# Design review: a minibinder against a RelE/ParE family toxin

The target was the type II toxin-antitoxin system RelE/ParE family toxin from Endomicrobium trichonymphae.

Target sequence: MRIFKTKRFGKLARKASITDTALKEAAGQVENFTDLGGDVYKLRFARDGEGKSGGYRFILFFRQGDKLILKYLFSKSNRANIKDDELKEFKDDAKTMLSLTNEQIEVQKKLCYLKELL

Starting binder: DEDEDEDEFIDSLENLNIKVMQKVDDKNFDPKKVGELLEKLFKQLENKFKGKVNVKDLEKYMQKAKDEIKKYIQEKEKKKQ

The two are predicted to dock like this:
């Protein structure tokens, strides 16, 4: 399975001091994903000593046996959840981004719009 | 938040780039229609973020994305021949 982060996600993760190693580990724990529909998932990411209500939430696009795209993250202290209109936009984005061909992915990586977690 | 506006702009630009590439890969690819779509979508994006993102950065990001799409179009036209 190929794992990617968007440029926006990368910037947000860097601000939150979340490493690519931690992201790759979290992305491998599919059993912890909350299905929001339309290949969009939410993942709770807690730092050391943080409970379920602390830490971060990831929004990601995932298709089993194909690819995973880390799209957005937020701190529970800053917002409780995403809005319904935001979720609708994420579902449209997931349809678009999960349909990327390998050739199209290479263009997105060249533009630094996607970064692959190896 | 200027950082949030810039982040949103980059995310939108990424999605636009993908949509144009998908049109280029369409079996019914028409270079004129894709060129018109490119111009339309980039104009819409520029208008949406004008005043929210630094003008210099907006032009820089837009030009870089346009250049890569044009290369993609040229490569696909080459392979058709």
């Amino acid at each position: 399975m190929r794992i990617f982060k968007t440029k926006r996600f990368g910037k947000l993760a860097r601000k939150a001091s979340i490493t690519d190693t931690a992201l790759k580990e979290a992305a491998g724990q599919v059993e912890n994903f909350t299905d929001l529909g339309g290949d969009v998932y939410k993942l709770r990411f807690a730092r050391d000593g943080e409970g379920k209500s602390g830490g971060y939430r990831f929004i990601l696009f995932f298709r089993q046996g194909d690819k995973l795209i880390l799209k957005y993250l937020f701190s529970k202290s800053n917002r409780a959840n995403i809005k319904d209109d935001e979720l609708k936009e994420f579902k449209d984005d997931a349809k678009t981004m999960l349909s990327l061909t390998n050739e199209q992915i290479e263009v997105q990586k060249k533009l630094c719009y996607l970064k692959e977690l190896l | 938040d200027e950082d949030e506006d810039e982040d949103e702009f980059i995310d939108s630009l990424e999605n636009l780039n993908i949509k144009v590439m998908q049109k280029v890969d369409d079996k019914n690819f028409d270079p004129k229609k894709v060129g018109e779509l490119l111009e339309k979508l980039f104009k819409q994006l520029e208008n949406k973020f004008k005043g929210k993102v630094n003008v210099k950065d907006l032009e820089k990001y837009m030009q870089k994305a346009k250049d890569e799409i044009k290369k993609y179009i040229q490569e696909k036209e080459k392979k058709k021949q």

Every structure and every verdict on binding here was predicted by computation, and none was measured.

## 1. M21D

Binder M21, in helix 1, rested against target Q104, V107 and Q108. With aspartate there, the variant ranked worse than the starting design, which remained the current lead. It could not be placed reliably on the target, but a short, charged side chain was probably a poor substitute for methionine's nonpolar surface.

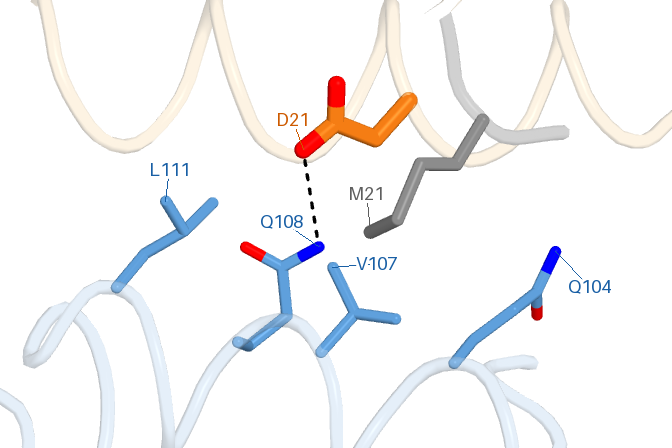
M21D beside target Q104, V107 and Q108, with the old side chain gray, the new one orange and target residues blue. These views use one predicted model apiece and draw its polar contacts as dashes; the text follows the consensus of the predictions, so the two can differ.

## 2. E14Q

Binder E14, also in helix 1, lay against target Y113. The glutamine variant ranked far better and became the current lead. Q14 kept that contact and hydrogen-bonded to target Q108, as binder N17 now did too, although some packing against target K7, R8 and K11 was lost. An amide can donate hydrogen bonds where a carboxylate only accepts them, which likely suited this uncharged patch.

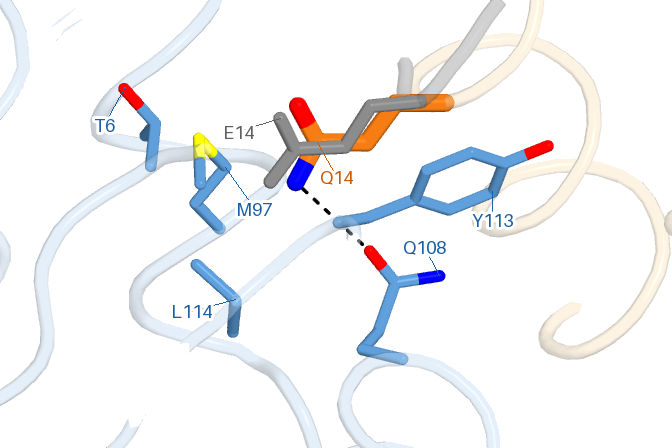
E14Q among target M97, Q108, Y113 and L114.

## 3. L13E/L16V/E68Q

Binder L13 touched target Y113, binder L16 had no lasting partner, and E68 in binder helix 3 leaned on target K110 and L111. Together the mutations ranked worse than the current lead. E13 added a hydrogen bond to Y113, while Q68 kept only L111. Charge beside the aromatic ring may have been costly, but this variant could not separate the causes.

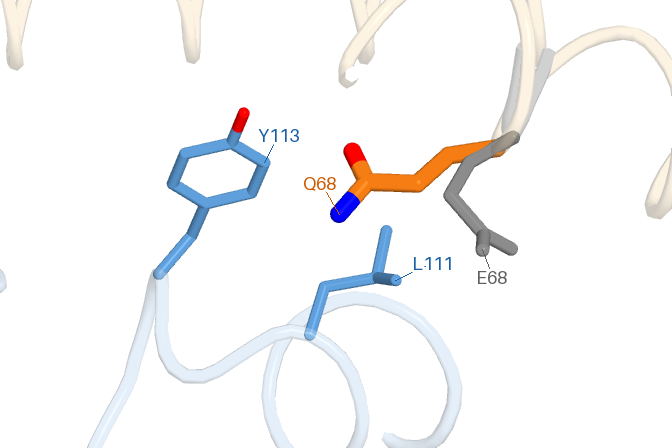
E68Q near target L111 and Y113, with the old binder laid onto the new pose.

## 4. D7E/I18Y/A65F

Binder D7 met target R8 and formed a salt bridge with K11. Binder I18 nestled against target T96, L100 and Q108, and binder A65 grazed L111 and Y113. This combination ranked far worse. E7 paired with target K11 and K15, Y18 traded T96 for M97, and F65 found no stable partner. Binder Q14 lost its hydrogen bond to Q108, possibly because the bulky tyrosine disturbed it.

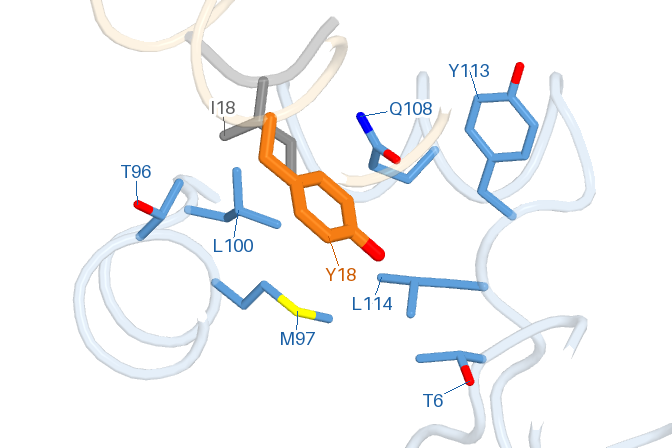
I18Y among target T96, M97, L100 and Q108.

## 5. Q14F/Q22V/Y72M

Binder Q14 engaged target Q108 and Y113, binder Q22 skimmed T96, S99 and Q104, and binder Y72 covered E103, Q104 and V107. The variant ranked worse. Its pose shifted: F14 kept Y113 but not the hydrogen bond to Q108, V22 stayed peripheral, and M72 made no sustained contact. The losses at 14 and 72 were both plausible causes.

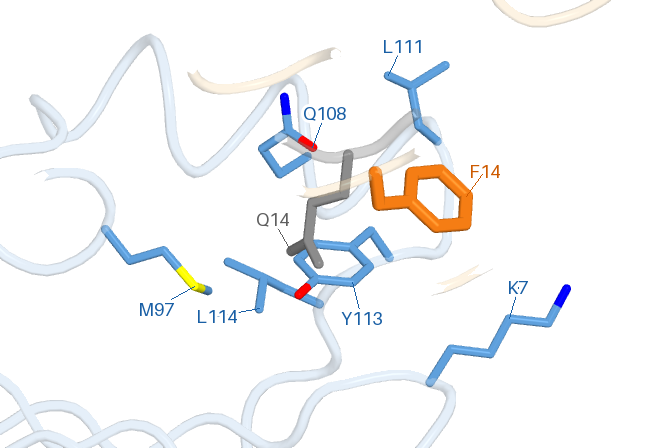
Q14F with target M97, Q108, L111 and Y113.

## 6. K19S/Q22R/K64R

Binder K19 had no regular target partner, while binder Q22 and K64 only brushed the target, near T96 and L111 respectively. The ranking was essentially unchanged, and the current lead stayed. S19 remained out of contact and both arginines touched only lightly, suggesting that these side chains contributed little.

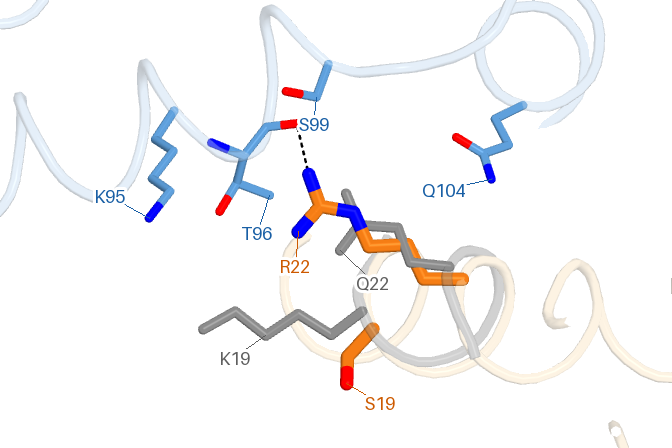
Q22R and K19S near target K95, T96, S99 and Q104.

## 7. D7W/Q14W/I18N

Binder D7 paired with target K11, binder Q14 hydrogen-bonded to Q108, and binder I18 sat against T96, L100 and Q108. Replacing all three gave a variant that ranked far worse. W7 lay along target K7, R8 and K11 with no salt bridge, W14 touched T6 and Y113, and N18 hydrogen-bonded to Q108. That bond apparently could not make up for the lost charge pair, Q14's bond and isoleucine's nonpolar bulk.

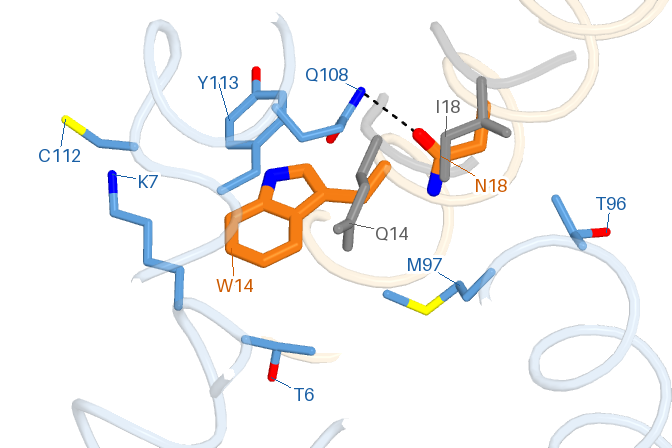
Q14W and I18N with target T6, T96, Q108 and Y113.

## 8. L13Y

Binder L13, which pressed against target Y113, became tyrosine. This mutation alone ranked far worse. Y13 scarcely reached Y113, and contacts gained by binder D7 and D11 did not compensate. The larger, rigid ring probably could not reproduce leucine's fit.

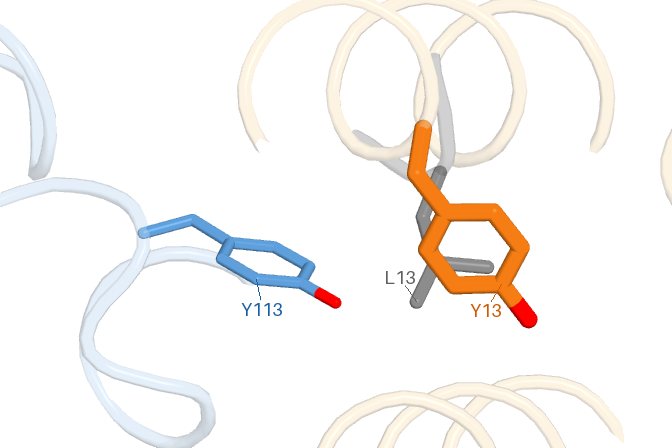
L13Y beside target Y113.

## 9. I10V

Binder I10 also bordered target Y113. Shortened to valine, it ranked about level with the current lead, and the mutation was not carried forward. V10 preserved the contact, so isoleucine's extra carbon seemed dispensable.

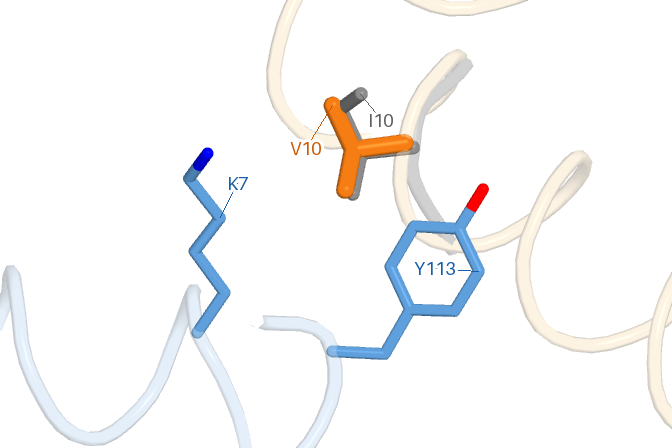
I10V with target K7 and Y113.

## 10. Y72H

In helix 3, binder Y72 lay across target E103, Q104 and V107. Histidine ranked far worse. H72 held no persistent contact, and binder L13 also came away from target Y113. The smaller, more polar ring was probably unable to span the same surface.

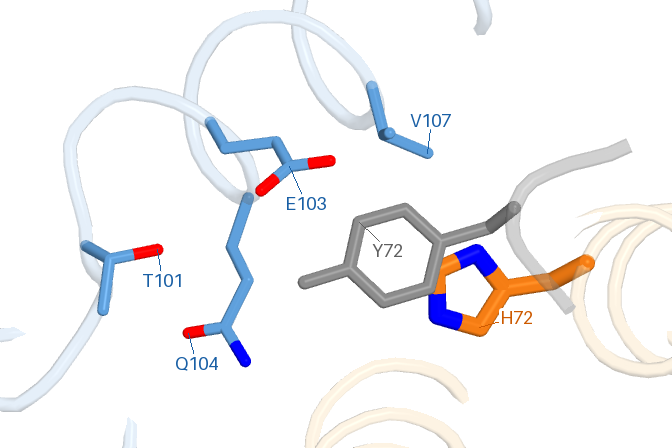
Y72H facing target T101, E103, Q104 and V107.

## 11. Y72K

The same binder tyrosine, over target E103, Q104 and V107, was changed to lysine. The result ranked far worse. K72 formed a salt bridge with E103, but binder K76 lost its own, and the ring's packing disappeared. Taken with histidine and methionine, this suggested that position 72 depended on broad packing more than on charge.

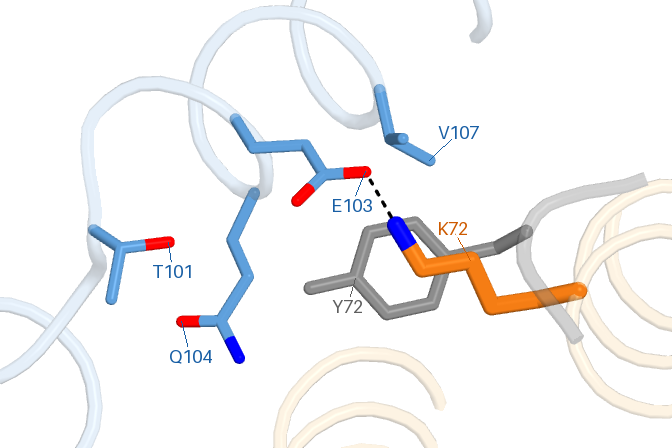
Y72K facing target T101, E103, Q104 and V107.

## 12. N15R/Q22I/E75K

Binder N15 made only glancing contact with target D93 and T96, binder Q22 was similarly marginal, and binder E75 had no consistent partner. The variant ranked far better and became the current lead, adding these mutations to E14Q.

R15 formed salt bridges with target E89 and D93, despite lying near target K71. K75 paired with target E103, while I22 stayed at the margin. Better charge matching at two acidic patches was the likely reason, though none of the mutations was tested alone.

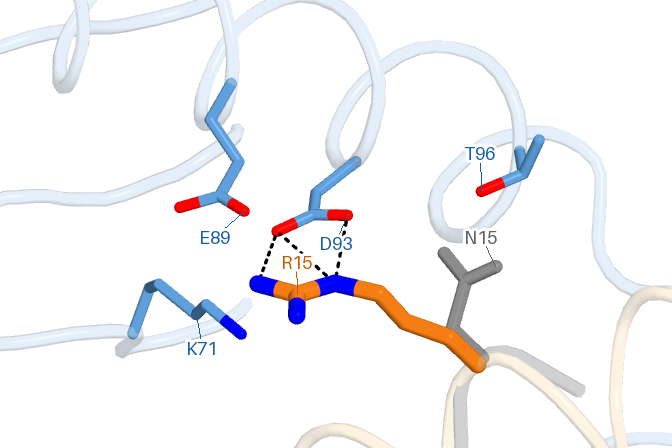
N15R among target K71, E89, D93 and T96.

## 13. L13E

Binder L13, still against target Y113, was changed to glutamate on its own. Against the new lead, it ranked far worse. E13 touched and hydrogen-bonded to Y113, but binder I10 lost its hold on that ring. The hydrogen bond probably did not repay the cost of putting a charge into a nonpolar contact.

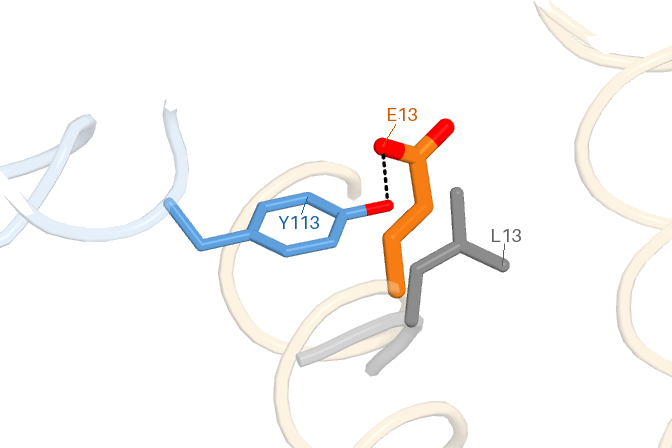
L13E beside target Y113.

## 14. I18V/K19L/M21Q

Binder I18 contacted target L100 and Q108, binder K19 was unengaged, and binder M21 rested on Q104 and V107. The three mutations ranked far worse. V18 exchanged Q108 for T96, L19 grazed T96, and Q21 kept methionine's partners. Binder R15 also lost its salt bridge with target E89. Reduced nonpolar surface at 18 and 21 may have contributed.

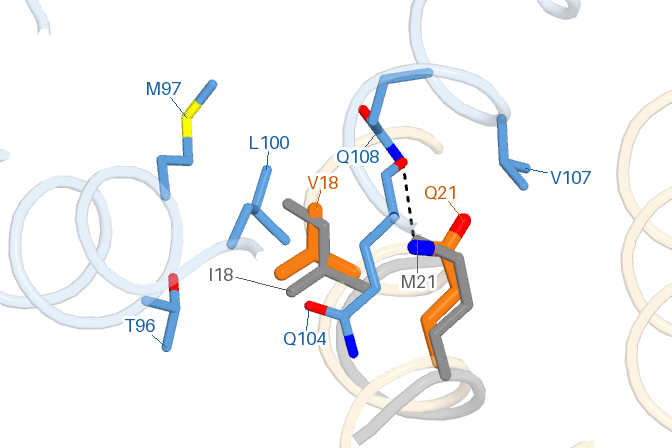
M21Q and I18V with target T96, L100, Q104, V107 and Q108.

## 15. M21Q

This variant changed only binder M21, the partner of target Q104 and V107. It ranked far worse. Q21 touched the same residues, so the contacts did not explain the drop. Both aspartate and glutamine fitted the inference that V107 preferred a nonpolar neighbor.

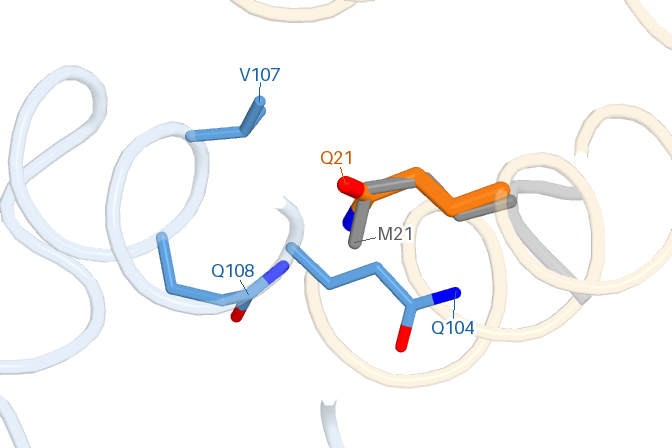
M21Q beside target Q104, V107 and Q108.

## 16. L13E/N17M/K48D

Binder L13 and N17 both touched target Y113, and N17 also hydrogen-bonded to target Q108. K48, in binder helix 2, had no lasting contact. The set ranked far worse. E13 again hydrogen-bonded to Y113, M17 lay against target L111 and Y113 without the Q108 bond, and D48 remained unengaged. L13E alone had caused a large drop, so N17M could not be judged.

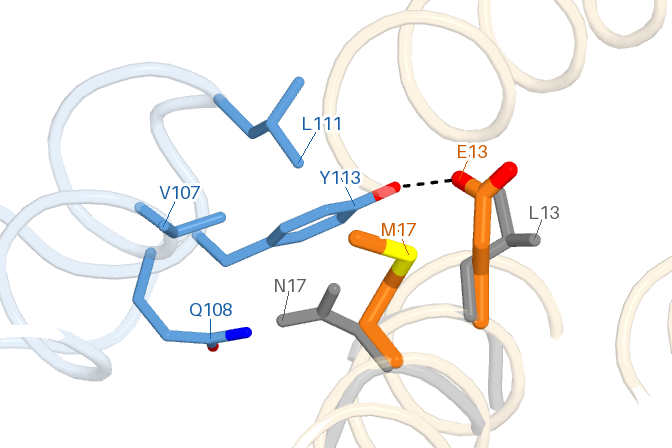
N17M and L13E with target V107, Q108, L111 and Y113.

## 17. I10V/L13H/R15Y

Binder I10 touched target K7 and Y113, binder L13 shared Y113, and binder R15 bridged to E89 and D93. This variant ranked far worse. No reliable pose emerged from which to read contacts. Since I10V had been tolerated earlier, losing the leucine, the arginine or both was the likelier cause.

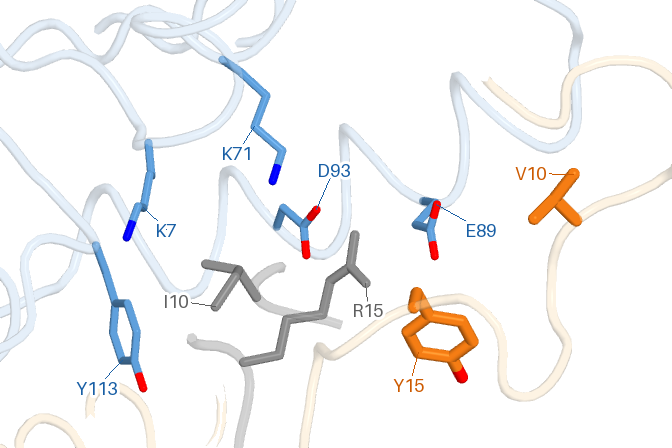
R15Y and I10V near target K7, E89, D93 and Y113, with the variant laid onto the earlier design's pose.

## 18. I18V/K48D/E68Q

Binder I18 met target L100 and Q108, binder K48 lacked a partner, and binder E68 lay along K110 and L111. Compared with the current lead, the variant ranked far worse. V18 again swapped Q108 for T96, Q68 swapped K110 for V107, and D48 gained no partner. Altered packing at 18 or 68 may have been responsible, but no mutation here was ever isolated.

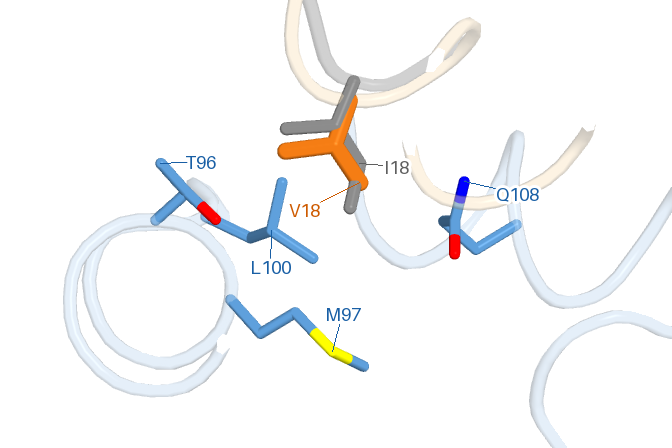
I18V among target T96, M97, L100 and Q108.

## The final design

The best design was variant 12, carrying E14Q/N15R/Q22I/E75K. It ranked far better than the start, and its interface was predicted with confidence.

Final binder: DEDEDEDEFIDSLQRLNIKVMIKVDDKNFDPKKVGELLEKLFKQLENKFKGKVNVKDLEKYMQKAKDEIKKYIQKKEKKKQ

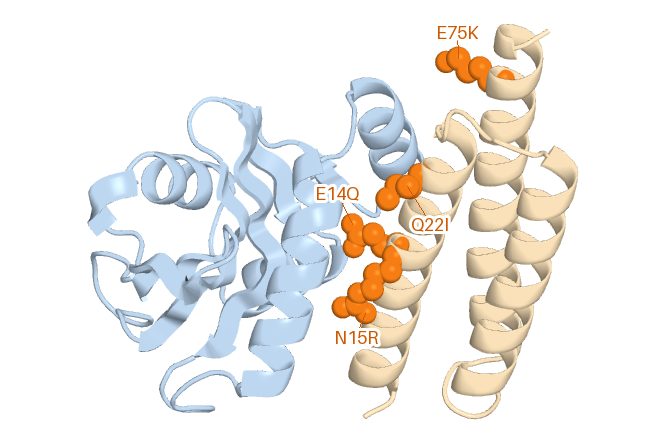
The final complex, with the target pale blue, the binder pale orange and side chains that differ from the start as orange spheres.

## What this target wants from a binder

The predictions favored neutral amides and well-fitted nonpolar side chains along binder helix 1. Binder Q14 and N17 hydrogen-bonded to target Q108, and Q14 also bonded to the backbone of target Y113. E14Q was the only single mutation to improve the ranking. Around these amides, binder I10 and L13 lay against target Y113, I18 against L100 and Q108, and M21 against Q104 and V107. In helix 3, tyrosine was preferred at 72, over target E103 and V107.

Farther out, the predictions favored complementary charge. Binder D3, D7, E8 and D11 faced the basic patch of target R8, K11 and K15. Binder R15 paired with target E89 and D93, and binder K75, K76 and K79 with target E103. The evidence for R15 and K75 came from a combined variant. Binder positions 10, 19, 22 and 64 appeared to tolerate some change.

The mutations to avoid, by these predictions, were glutamate or tyrosine at binder position 13, polar replacements at 21, and histidine or lysine at 72. Aromatics at 14 and replacements for I18 were suspect, though tried only in combinations. A new hydrogen bond or salt bridge did not improve the ranking when it came at the expense of a well-fitted nonpolar or aromatic side chain.